# Substitutions in a minibinder against a bacterial DUF305 protein

The site on this bacterial DUF305 domain-containing protein poses a problem of mixed chemistry. Its helices and neighboring loops set aliphatic side chains among arginines, glutamates and glutamines, so a binder has to cover nonpolar surface while leaving the polar groups either paired or exposed to water. All structures and binding effects described here are computed, not measured.

Target sequence: MTKSLLFLLALTFGGAVAARAQHHPASAPPMPGMAGMHMNHGMAAPGTPVAAFQHGMDSVMVVMDEGMRRMTGATPNDIDASFAAMMLPHHQGAVDMARLQLLYGKDPALRRLAQSIIAEQQVEIQQMAAWLKQHPVASQSSGK

Starting minibinder, 76 residues: PSPEGFTPEERKEFKREAVQFLAEAFVKVAKKRGTLHEPEKLIEFFRENMENMGGFEDVPEEAMEIFEELLKEEQQ

Predicted structure:
């Protein structure tokens, strides 16, 4: 039930991130002054772990932003449903970012923070999914 | 493929550390939220999260052993 929704959303979200194009700042103005201070966006050599991390983060941000935007339009007259539906993709994105820190990051403090983020936000995702299940938009039929 | 200079051995070690800390974090959250009284649901929840966490597909059994041990300690 609730856990099935969490798993499907998390798995789909992660999978979709990998499919994003290597959309590269090649078509955008470079930021040469920032290249040395890096975020390393567009500066990491292809095929390196840093490049994989950057692409993962970029993809998570795109998928998360699109999911939140879609949810804003899905429940225009129900603040509670809008909150739960919008916060789900936001939290899924945060969990995926923390996962990337665990896969690629070395700093002990940030790895512990990432693990804490995952544990807390997975429970919050479960709570929101459970709420949405108990208040289904189609079953409510009071949407007018 | 070795992310960011991790050797395969280092990656295994960091992944095991992450699994230990994830198990601890999930137990801590369960304590904070008062859900320790249904350990079977917590076990299922943690298992499903580990199975669906990209990059950790090869450690679910080890993760579950750690999580179940920590839950037993909290049921004292």
């Amino acid at each position: 039930m609730t856990k099935s929704l969490l798993f499907l959303l998390a798995l789909t979200f992660g999978g979709a991130v990998a499919a994003r194009a290597q959309h590269h700042p090649a078509s955008a103005p470079p930021m040469p002054g920032m290249a040395g201070m890096h975020m390393n966006h567009g500066m990491a050599a292809p095929g390196t772990p840093v490049a994989a991390f950057q692409h993962g983060m970029d993809s998570v941000m795109v998928v998360m932003d699109e999911g939140m935007r879609r949810m804003t339009g899905a429940t225009p007259n129900d603040i509670d449903a809008s909150f739960a539906a919008m916060m789900l993709p936001h939290h899924q994105g945060a969990v995926d970012m923390a996962r990337l820190q665990l896969l690629y990051g070395k700093d002990p403090a940030l790895r512990r923070l990432a693990q804490s983020i995952i544990a807390e936000q997975q429970v919050e995702i479960q709570q929101m999914a459970a709420w949405l299940k108990q208040h289904p938009v189609a079953s409510q039929s009071s949407g007018k | 493929p070795s992310p960011e200079g991790f050797t395969p051995e280092e990656r295994k070690e960091f992944k095991r550390e992450a699994v230990q800390f994830l198990a601890e974090a999930f137990v801590k959250v369960a304590k904070k939220r008062g859900t320790l009284h249904e350990p079977e649901k917590l076990i299922e929840f943690f298992r499903e999260n580990m199975e669906n966490m990209g990059g950790f597909e090869d450690v679910p059994e080890e993760a579950m052993e750690i999580f179940e041990e920590l839950l037993k300690e909290e049921q004292q």

In the starting model, the binder's first helix runs along the target from Leu102 and Arg111 to Glu124 and Gln127. Its second helix meets the target around Gln122, and the loop that follows reaches target Arg99 and Leu103. Each trial alters the working design, meaning the best variant so far, and is compared with it.

## 1. S2A and F26M

Together, S2A and F26M are predicted to impair binding. Binder Ser2, in the N-terminal loop, has no lasting contact with the target, whereas Phe26 in the first helix lies against target Ile118, Ala119 and Gln122. The variant cannot be placed reliably on the target. Trading a flat ring for a flexible methionine is the likelier cause, though the substitutions are not tested apart. Neither is kept.

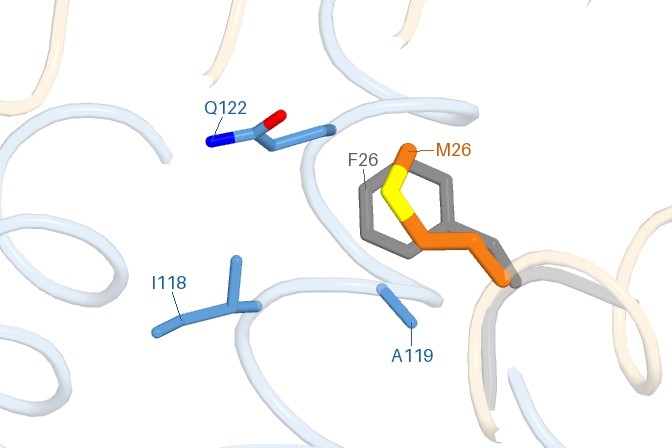
F26M beside target Ile118, Ala119 and Gln122, with the old side chain in gray, the new one in orange and target residues in blue. The close-ups each come from a single predicted structure, whose polar contacts are dashed; the text counts only contacts that most of the models share.

## 2. E48R

E48R leaves predicted affinity about where it was. Glu48, on the binder's second helix, does not consistently reach the target, and arginine only grazes target Gln126. Reversing the charge probably matters little because the position is so peripheral. The working design keeps glutamate.

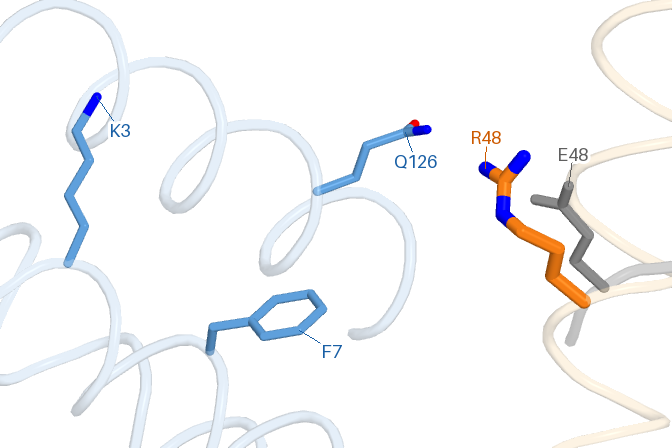
E48R with target Lys3, Phe7 and Gln126.

## 3. V29L

Predicted affinity falls with V29L. Binder Val29, in the first helix, sits against target Ala119, Glu120 and Val123. No dependable model of the complex emerges with leucine, so its contacts are unknown. One possibility is that the helices approach too closely here to admit a longer side chain, even an equally nonpolar one. Valine stays.

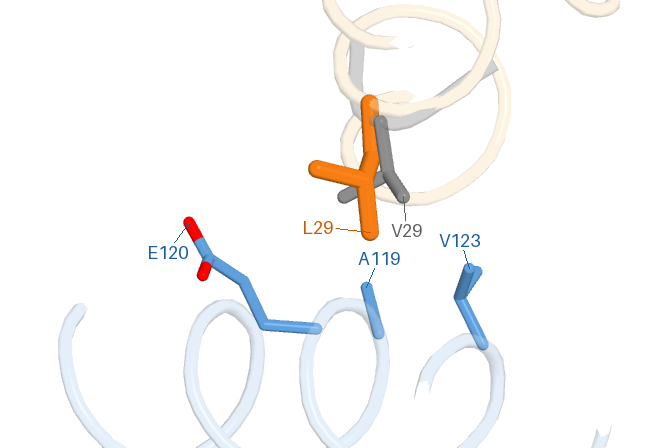
V29L with target Ala119, Glu120 and Val123.

## 4. R11Y and G54P

The pair R11Y and G54P brings a large predicted gain. In the binder's first helix, Arg11 has no stable partner on the target, but Tyr11 forms a hydrogen bond to the backbone of target Leu103. In the loop after the second helix, binder Gly54 only skims target Arg99 and Leu103, while Pro54 rests against Arg99 and hydrogen-bonds to it through its own backbone. Proline may also stiffen the loop in a useful shape.

Elsewhere, binder Glu4 gains a backbone-to-backbone hydrogen bond with target Gly47 and contact with Thr48. Binder Glu17 loses its salt bridge to target Arg111, and binder Leu22 and Val29 lose contact with target Leu102 and Val123, respectively. Neither substitution can take sole credit, and both enter the working design.

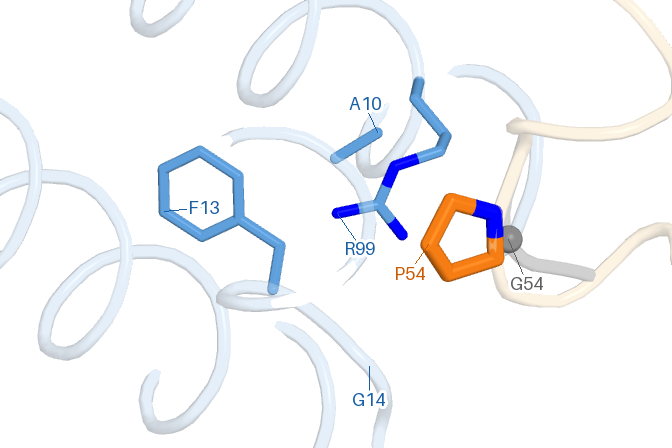
G54P with target Arg99, Ala10, Phe13 and Gly14.

## 5. F26Y

F26Y is predicted to improve binding. Tyrosine keeps the ring against target Ile118 and Ala119 but gives up the contact with Gln122. Hydrogen bonds from binder Glu4 to target Gly47 and from binder Asn49 to target Gln122 also disappear, so the contacts do not explain the gain. A hydroxyl might suit the partly polar surroundings, although it shows no hydrogen bond to the target. Tyr26 is carried forward.

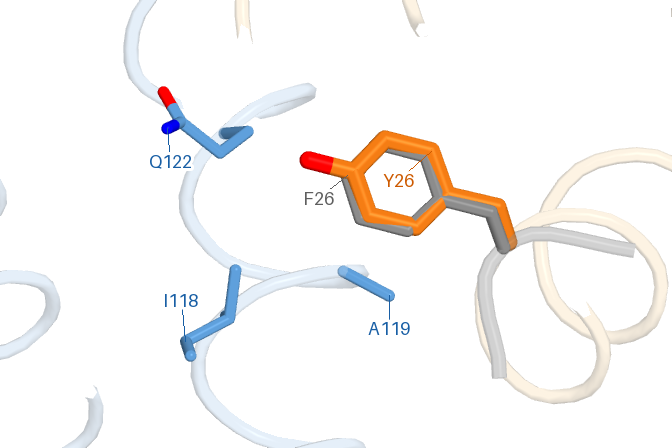
F26Y with target Ile118, Ala119 and Gln122.

## 6. G55P

G55P is computed to be strongly unfavorable. Binder Gly55 follows Pro54 in the loop and makes only glancing contact with target Leu103, yet with proline here the binder's placement becomes uncertain. Glycine can adopt backbone angles that proline's ring forbids, and the loop may need that freedom to present its other residues. The working design retains glycine.

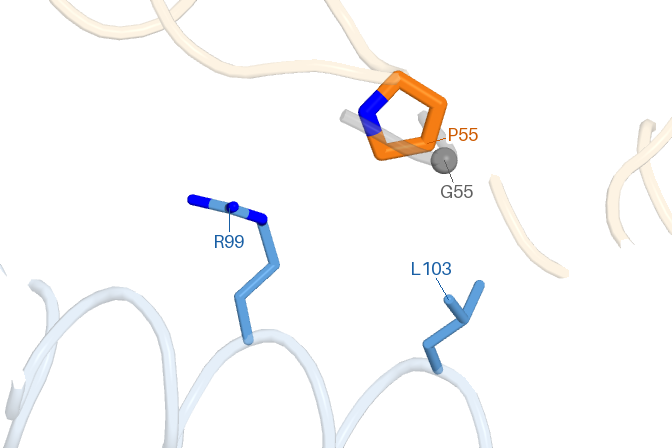
G55P near target Arg99 and Leu103.

## 7. F6Y and V29W

Combining F6Y with V29W produces a large predicted loss. In the working design, Phe6 in the N-terminal loop leans on target Lys106, and binder Val29 meets target Ala119 and Glu120. The variant has no trustworthy bound arrangement from which to read new contacts. Crowding by tryptophan would agree with the result for leucine at the same position, but a contribution from F6Y cannot be excluded. Both are dropped.

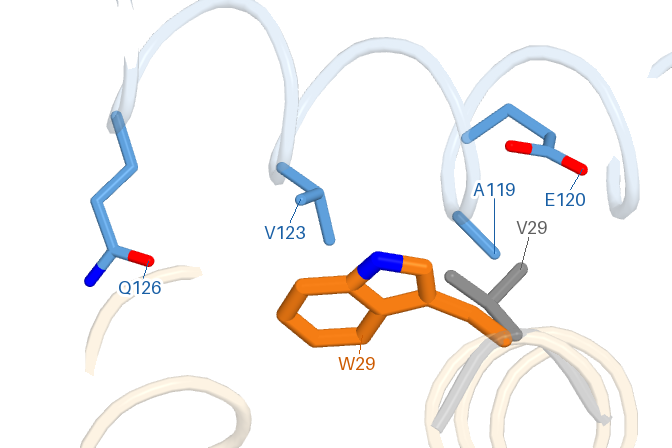
V29W, with the variant overlaid on the earlier design's bound position, beside target Ala119, Glu120, Val123 and Gln126.

## 8. Y11R and F14I

With Y11R and F14I, both in the first helix, predicted affinity falls sharply. Returning to arginine removes the hydrogen bond to the backbone of target Leu103 and leaves only a faint contact with target Pro49. Binder Ile14 preserves the phenylalanine's packing and backbone hydrogen bond with target Arg111 but no longer reaches Lys106.

Binder Pro3 also leaves target Pro49 and Tyr104, and binder Ala18 loses its backbone hydrogen bond to target Gln115, although binder Leu22 regains target Leu103. The two aromatic residues may help seat this end of the binder, in shares this trial cannot separate. Both stay in the working design.

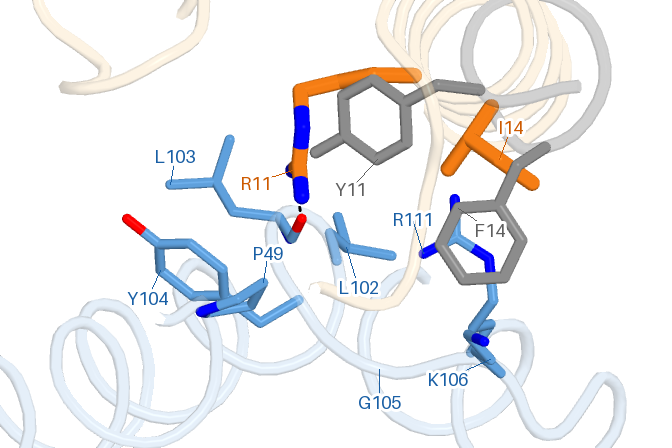
F14I and Y11R with target Pro49, Leu102 through Lys106, and Arg111.

## 9. F21G

F21G is predicted to be advantageous. Binder Phe21, midway along the first helix, lies against target Gln115, which glycine scarcely reaches. With the ring gone, however, binder Leu22 recovers contact with target Leu102, and binder Val29 with target Val123. Glycine usually costs a helix some stability, but here removing bulk may let the neighboring side chains settle closer to the target. Gly21 joins the working design.

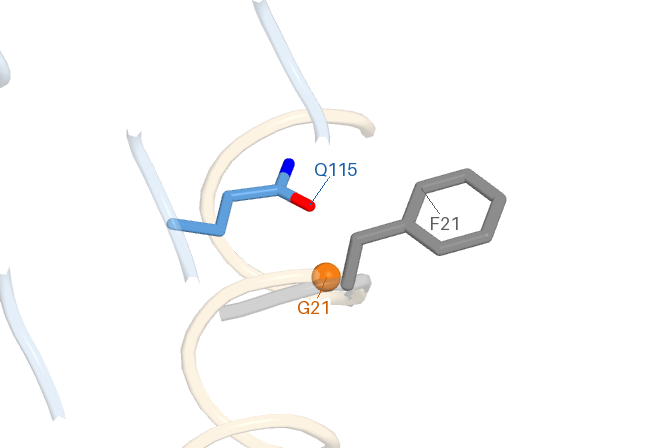
F21G beside target Gln115.

## 10. L22F

L22F is predicted to be severely damaging. Leucine and phenylalanine at this first-helix position contact the same target residues: Leu102, Gln115 and Ile118. The differences lie farther off, where binder Pro3, Glu4 and Phe14 part from target Pro49, Thr48 and Tyr104, respectively, while binder Asn49 regains its hydrogen bond to target Gln122. A larger, stiffer side chain in the middle of the interface plausibly levers the N-terminal end away. Leucine is retained.

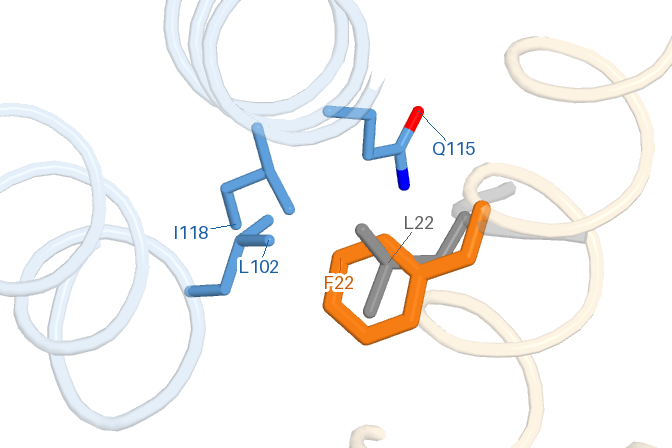
L22F with target Leu102, Gln115 and Ile118.

## 11. Y26I

A predicted loss follows from Y26I. Binder Tyr26 spans target Ile118 and Ala119, whereas isoleucine reaches only Ala119, suggesting that a short, branched side chain cannot cover this patch as a ring does.

The N-terminal region rearranges too. Binder Pro1 meets target Thr48 and Ala52, and the backbone of binder Glu4 hydrogen-bonds to target Lys106, but binder Pro3, Glu4 and Phe14 lose their respective contacts with target Pro49, Thr48 and Leu103. Tyrosine stays.

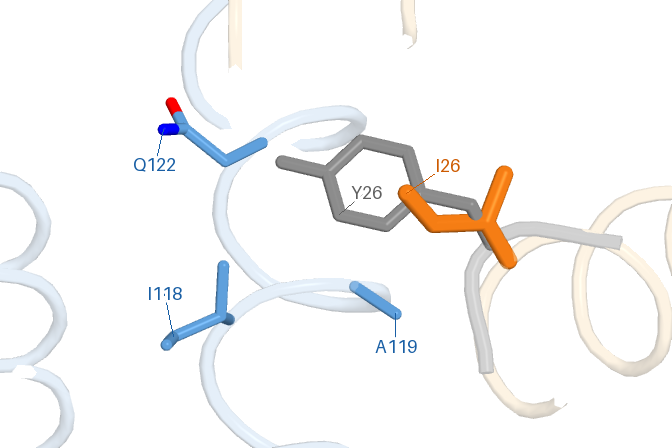
Y26I with target Ile118, Ala119 and Gln122.

## 12. F14H

F14H is predicted to be tolerated, with no clear gain or loss. Binder Phe14 lies against target Leu103, Tyr104, Lys106 and Arg111. Histidine keeps the packing and backbone hydrogen bond with Arg111, and adds hydrogen bonds to that residue and to the target backbone at Leu102, Leu103 and Gly105. These polar interactions may just repay the lost packing and the cost of taking polar groups out of water. The working design keeps phenylalanine.

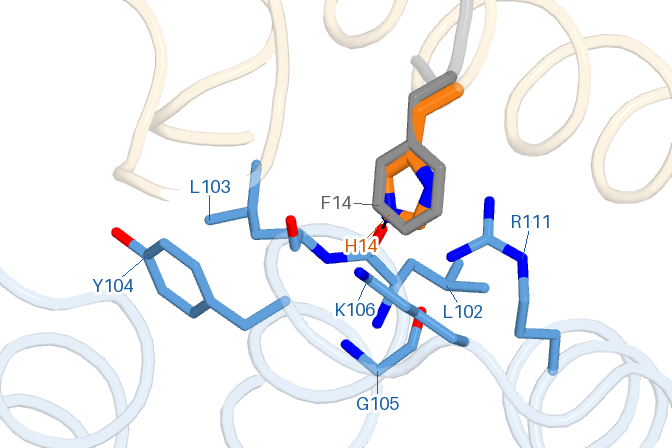
F14H with target Leu102 through Lys106 and Arg111.

## 13. K32R

Predicted affinity is essentially unchanged by K32R. Either side chain, late in the binder's first helix, forms a salt bridge with target Glu120, though in the variant binder Val29 slips off target Val123. The shared positive charge appears to serve equally well in either shape. Lysine remains.

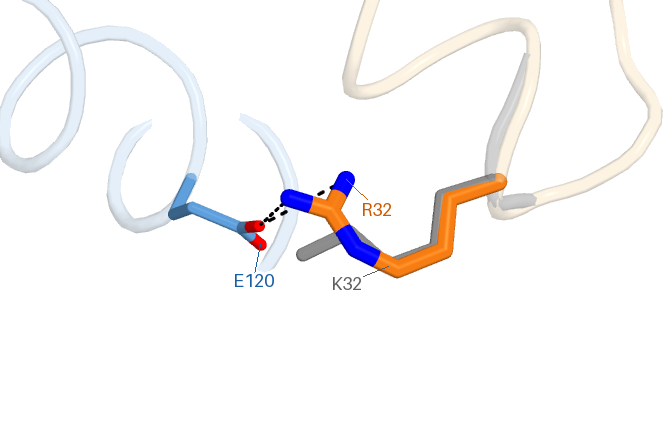
K32R beside target Glu120, with the old binder overlaid on the new bound position.

## 14. E48V

E48V is computed to be roughly neutral. Neither glutamate nor valine holds a contact with the target from this spot on the second helix. Acidic, basic and nonpolar residues have now fared alike here, as expected of a position that contributes little to the interface. The substitution is not adopted.

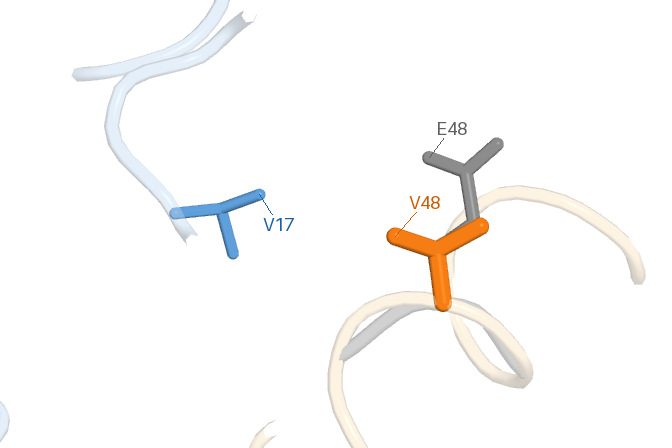
E48V with target Val17, the old binder being overlaid on the new bound position.

## 15. Y26W and F56R

Y26W and F56R together are predicted to impair binding greatly. Binder Trp26 keeps the tyrosine's contacts with target Ile118 and Ala119 and adds Gln122. In the loop after the second helix, binder Phe56 covers target Arg99, Leu102 and Leu103, but arginine finds no lasting contact there. Binder Tyr11 also loses its hydrogen bond to target Leu103, and binder Pro3 and Glu4 leave target Pro49 and Thr48.

A positive charge is a poor match for leucines beside an arginine, so F56R is the more plausible cause, though tryptophan's bulk may contribute. Neither is carried forward.

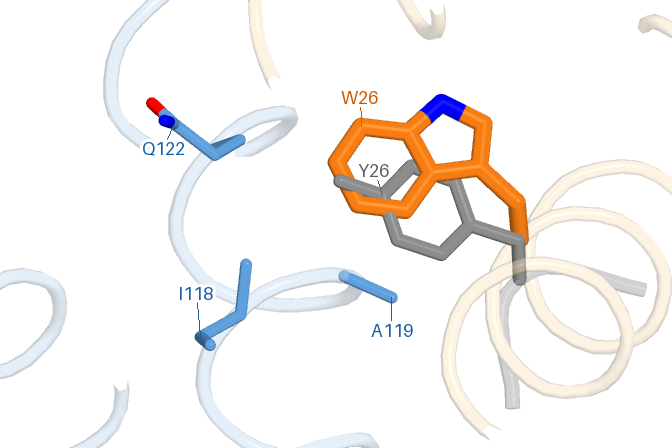
Y26W with target Ile118, Ala119 and Gln122.

## 16. F14I and L22S

Predicted affinity falls steeply with F14I and L22S. Binder Ile14 retains the backbone hydrogen bond to target Arg111 but none of the ring's packing. Binder Ser22 only brushes target Leu102 and Gln115 and loses Ile118, which fits its small size and polarity.

The binder shifts on the target: its Phe6 meets target Tyr104 and its Glu17 hydrogen-bonds to target Gln115, while its Tyr11 releases the backbone of target Leu103. Thinning the nonpolar face at both positions probably unseats the first helix. The working design is unchanged.

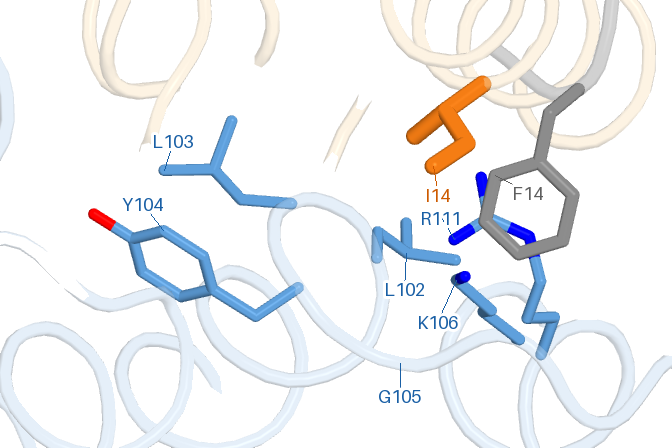
F14I with target Leu102 through Lys106 and Arg111.

## 17. P3I

P3I makes little difference to predicted binding. In the binder's N-terminal loop, Pro3 touches target Pro49 and Tyr104, while isoleucine touches Tyr104 and Lys106. Binder Glu4 loses target Thr48, and binder Phe14 loses target Leu103 and Tyr104. This edge of the interface seems able to trade contacts, so similar losses in other trials need not be what drives those outcomes. Proline is kept.

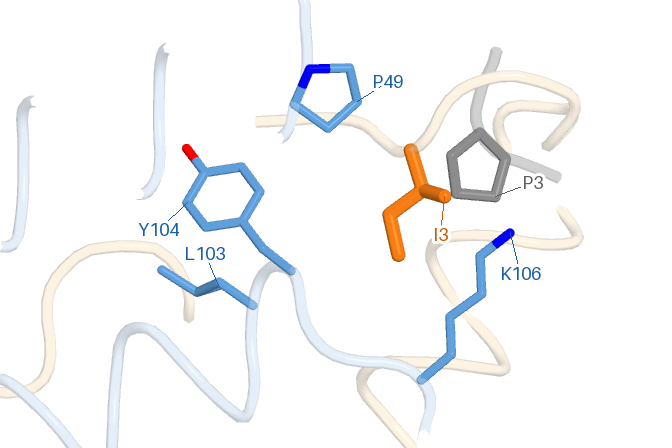
P3I with target Pro49, Leu103, Tyr104 and Lys106.

## 18. E4V and G55V

The combination of E4V and G55V is computed to be highly unfavorable. Binder Glu4 rests on target Thr48, whereas valine makes only marginal contact with Thr48 and Pro49. Binder Val55 engages target Leu103 more fully than glycine does, but the adjacent binder Pro54 loses both its packing and its backbone hydrogen bond with target Arg99. As with proline, a restrictive residue at binder position 55 may distort the loop, although E4V could share responsibility. Both are set aside.

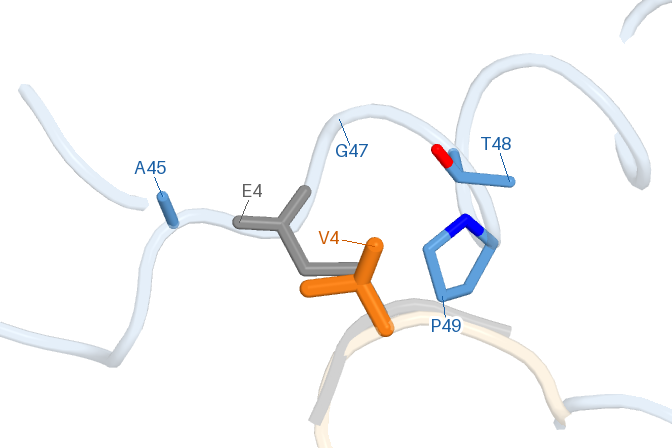
E4V with target Ala45, Gly47, Thr48 and Pro49.

## The final design and what the target favors

The best design overall is the one from trial 9. It carries R11Y, F21G, F26Y and G54P, shows a large predicted gain over the start, and has a confidently modelled interface.

Final sequence: PSPEGFTPEEYKEFKREAVQGLAEAYVKVAKKRGTLHEPEKLIEFFRENMENMPGFEDVPEEAMEIFEELLKEEQQ

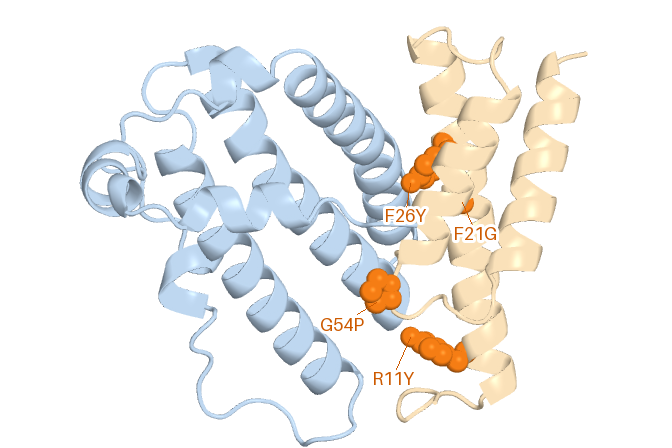
The whole final complex, with the target in pale blue, the binder in pale orange and side chains that differ from the start as orange spheres.

The predictions favor a first helix whose side chains are closely matched in size to the target surface. Binder Leu22 fits against target Leu102, Gln115 and Ile118, and binder Val29 against target Ala119, Glu120 and Val123, while glycine does better than phenylalanine at binder position 21. Binder position 26 favors a ring over target Ile118 and Ala119, with tyrosine the best of those tried. Phenylalanine or histidine serves at binder position 14, beside target Arg111, and lysine or arginine at binder position 32, opposite target Glu120. Binder Arg33 and Phe45 contact the target around Val123, but their preferences are untested.

Around target Arg99 and Leu103, the models favor binder Tyr11 and Pro54 as a pair, each combining packing with a hydrogen bond. They also favor keeping the binder's flexible Gly55 and, less certainly, its aromatic Phe56. They argue against added bulk at binder positions 22 and 29, isoleucine at 26 and proline at 55. Isoleucine at binder position 14, serine at 22, methionine at 26, valine at 55 and arginine at 56 also look best avoided, though each appears only alongside another substitution.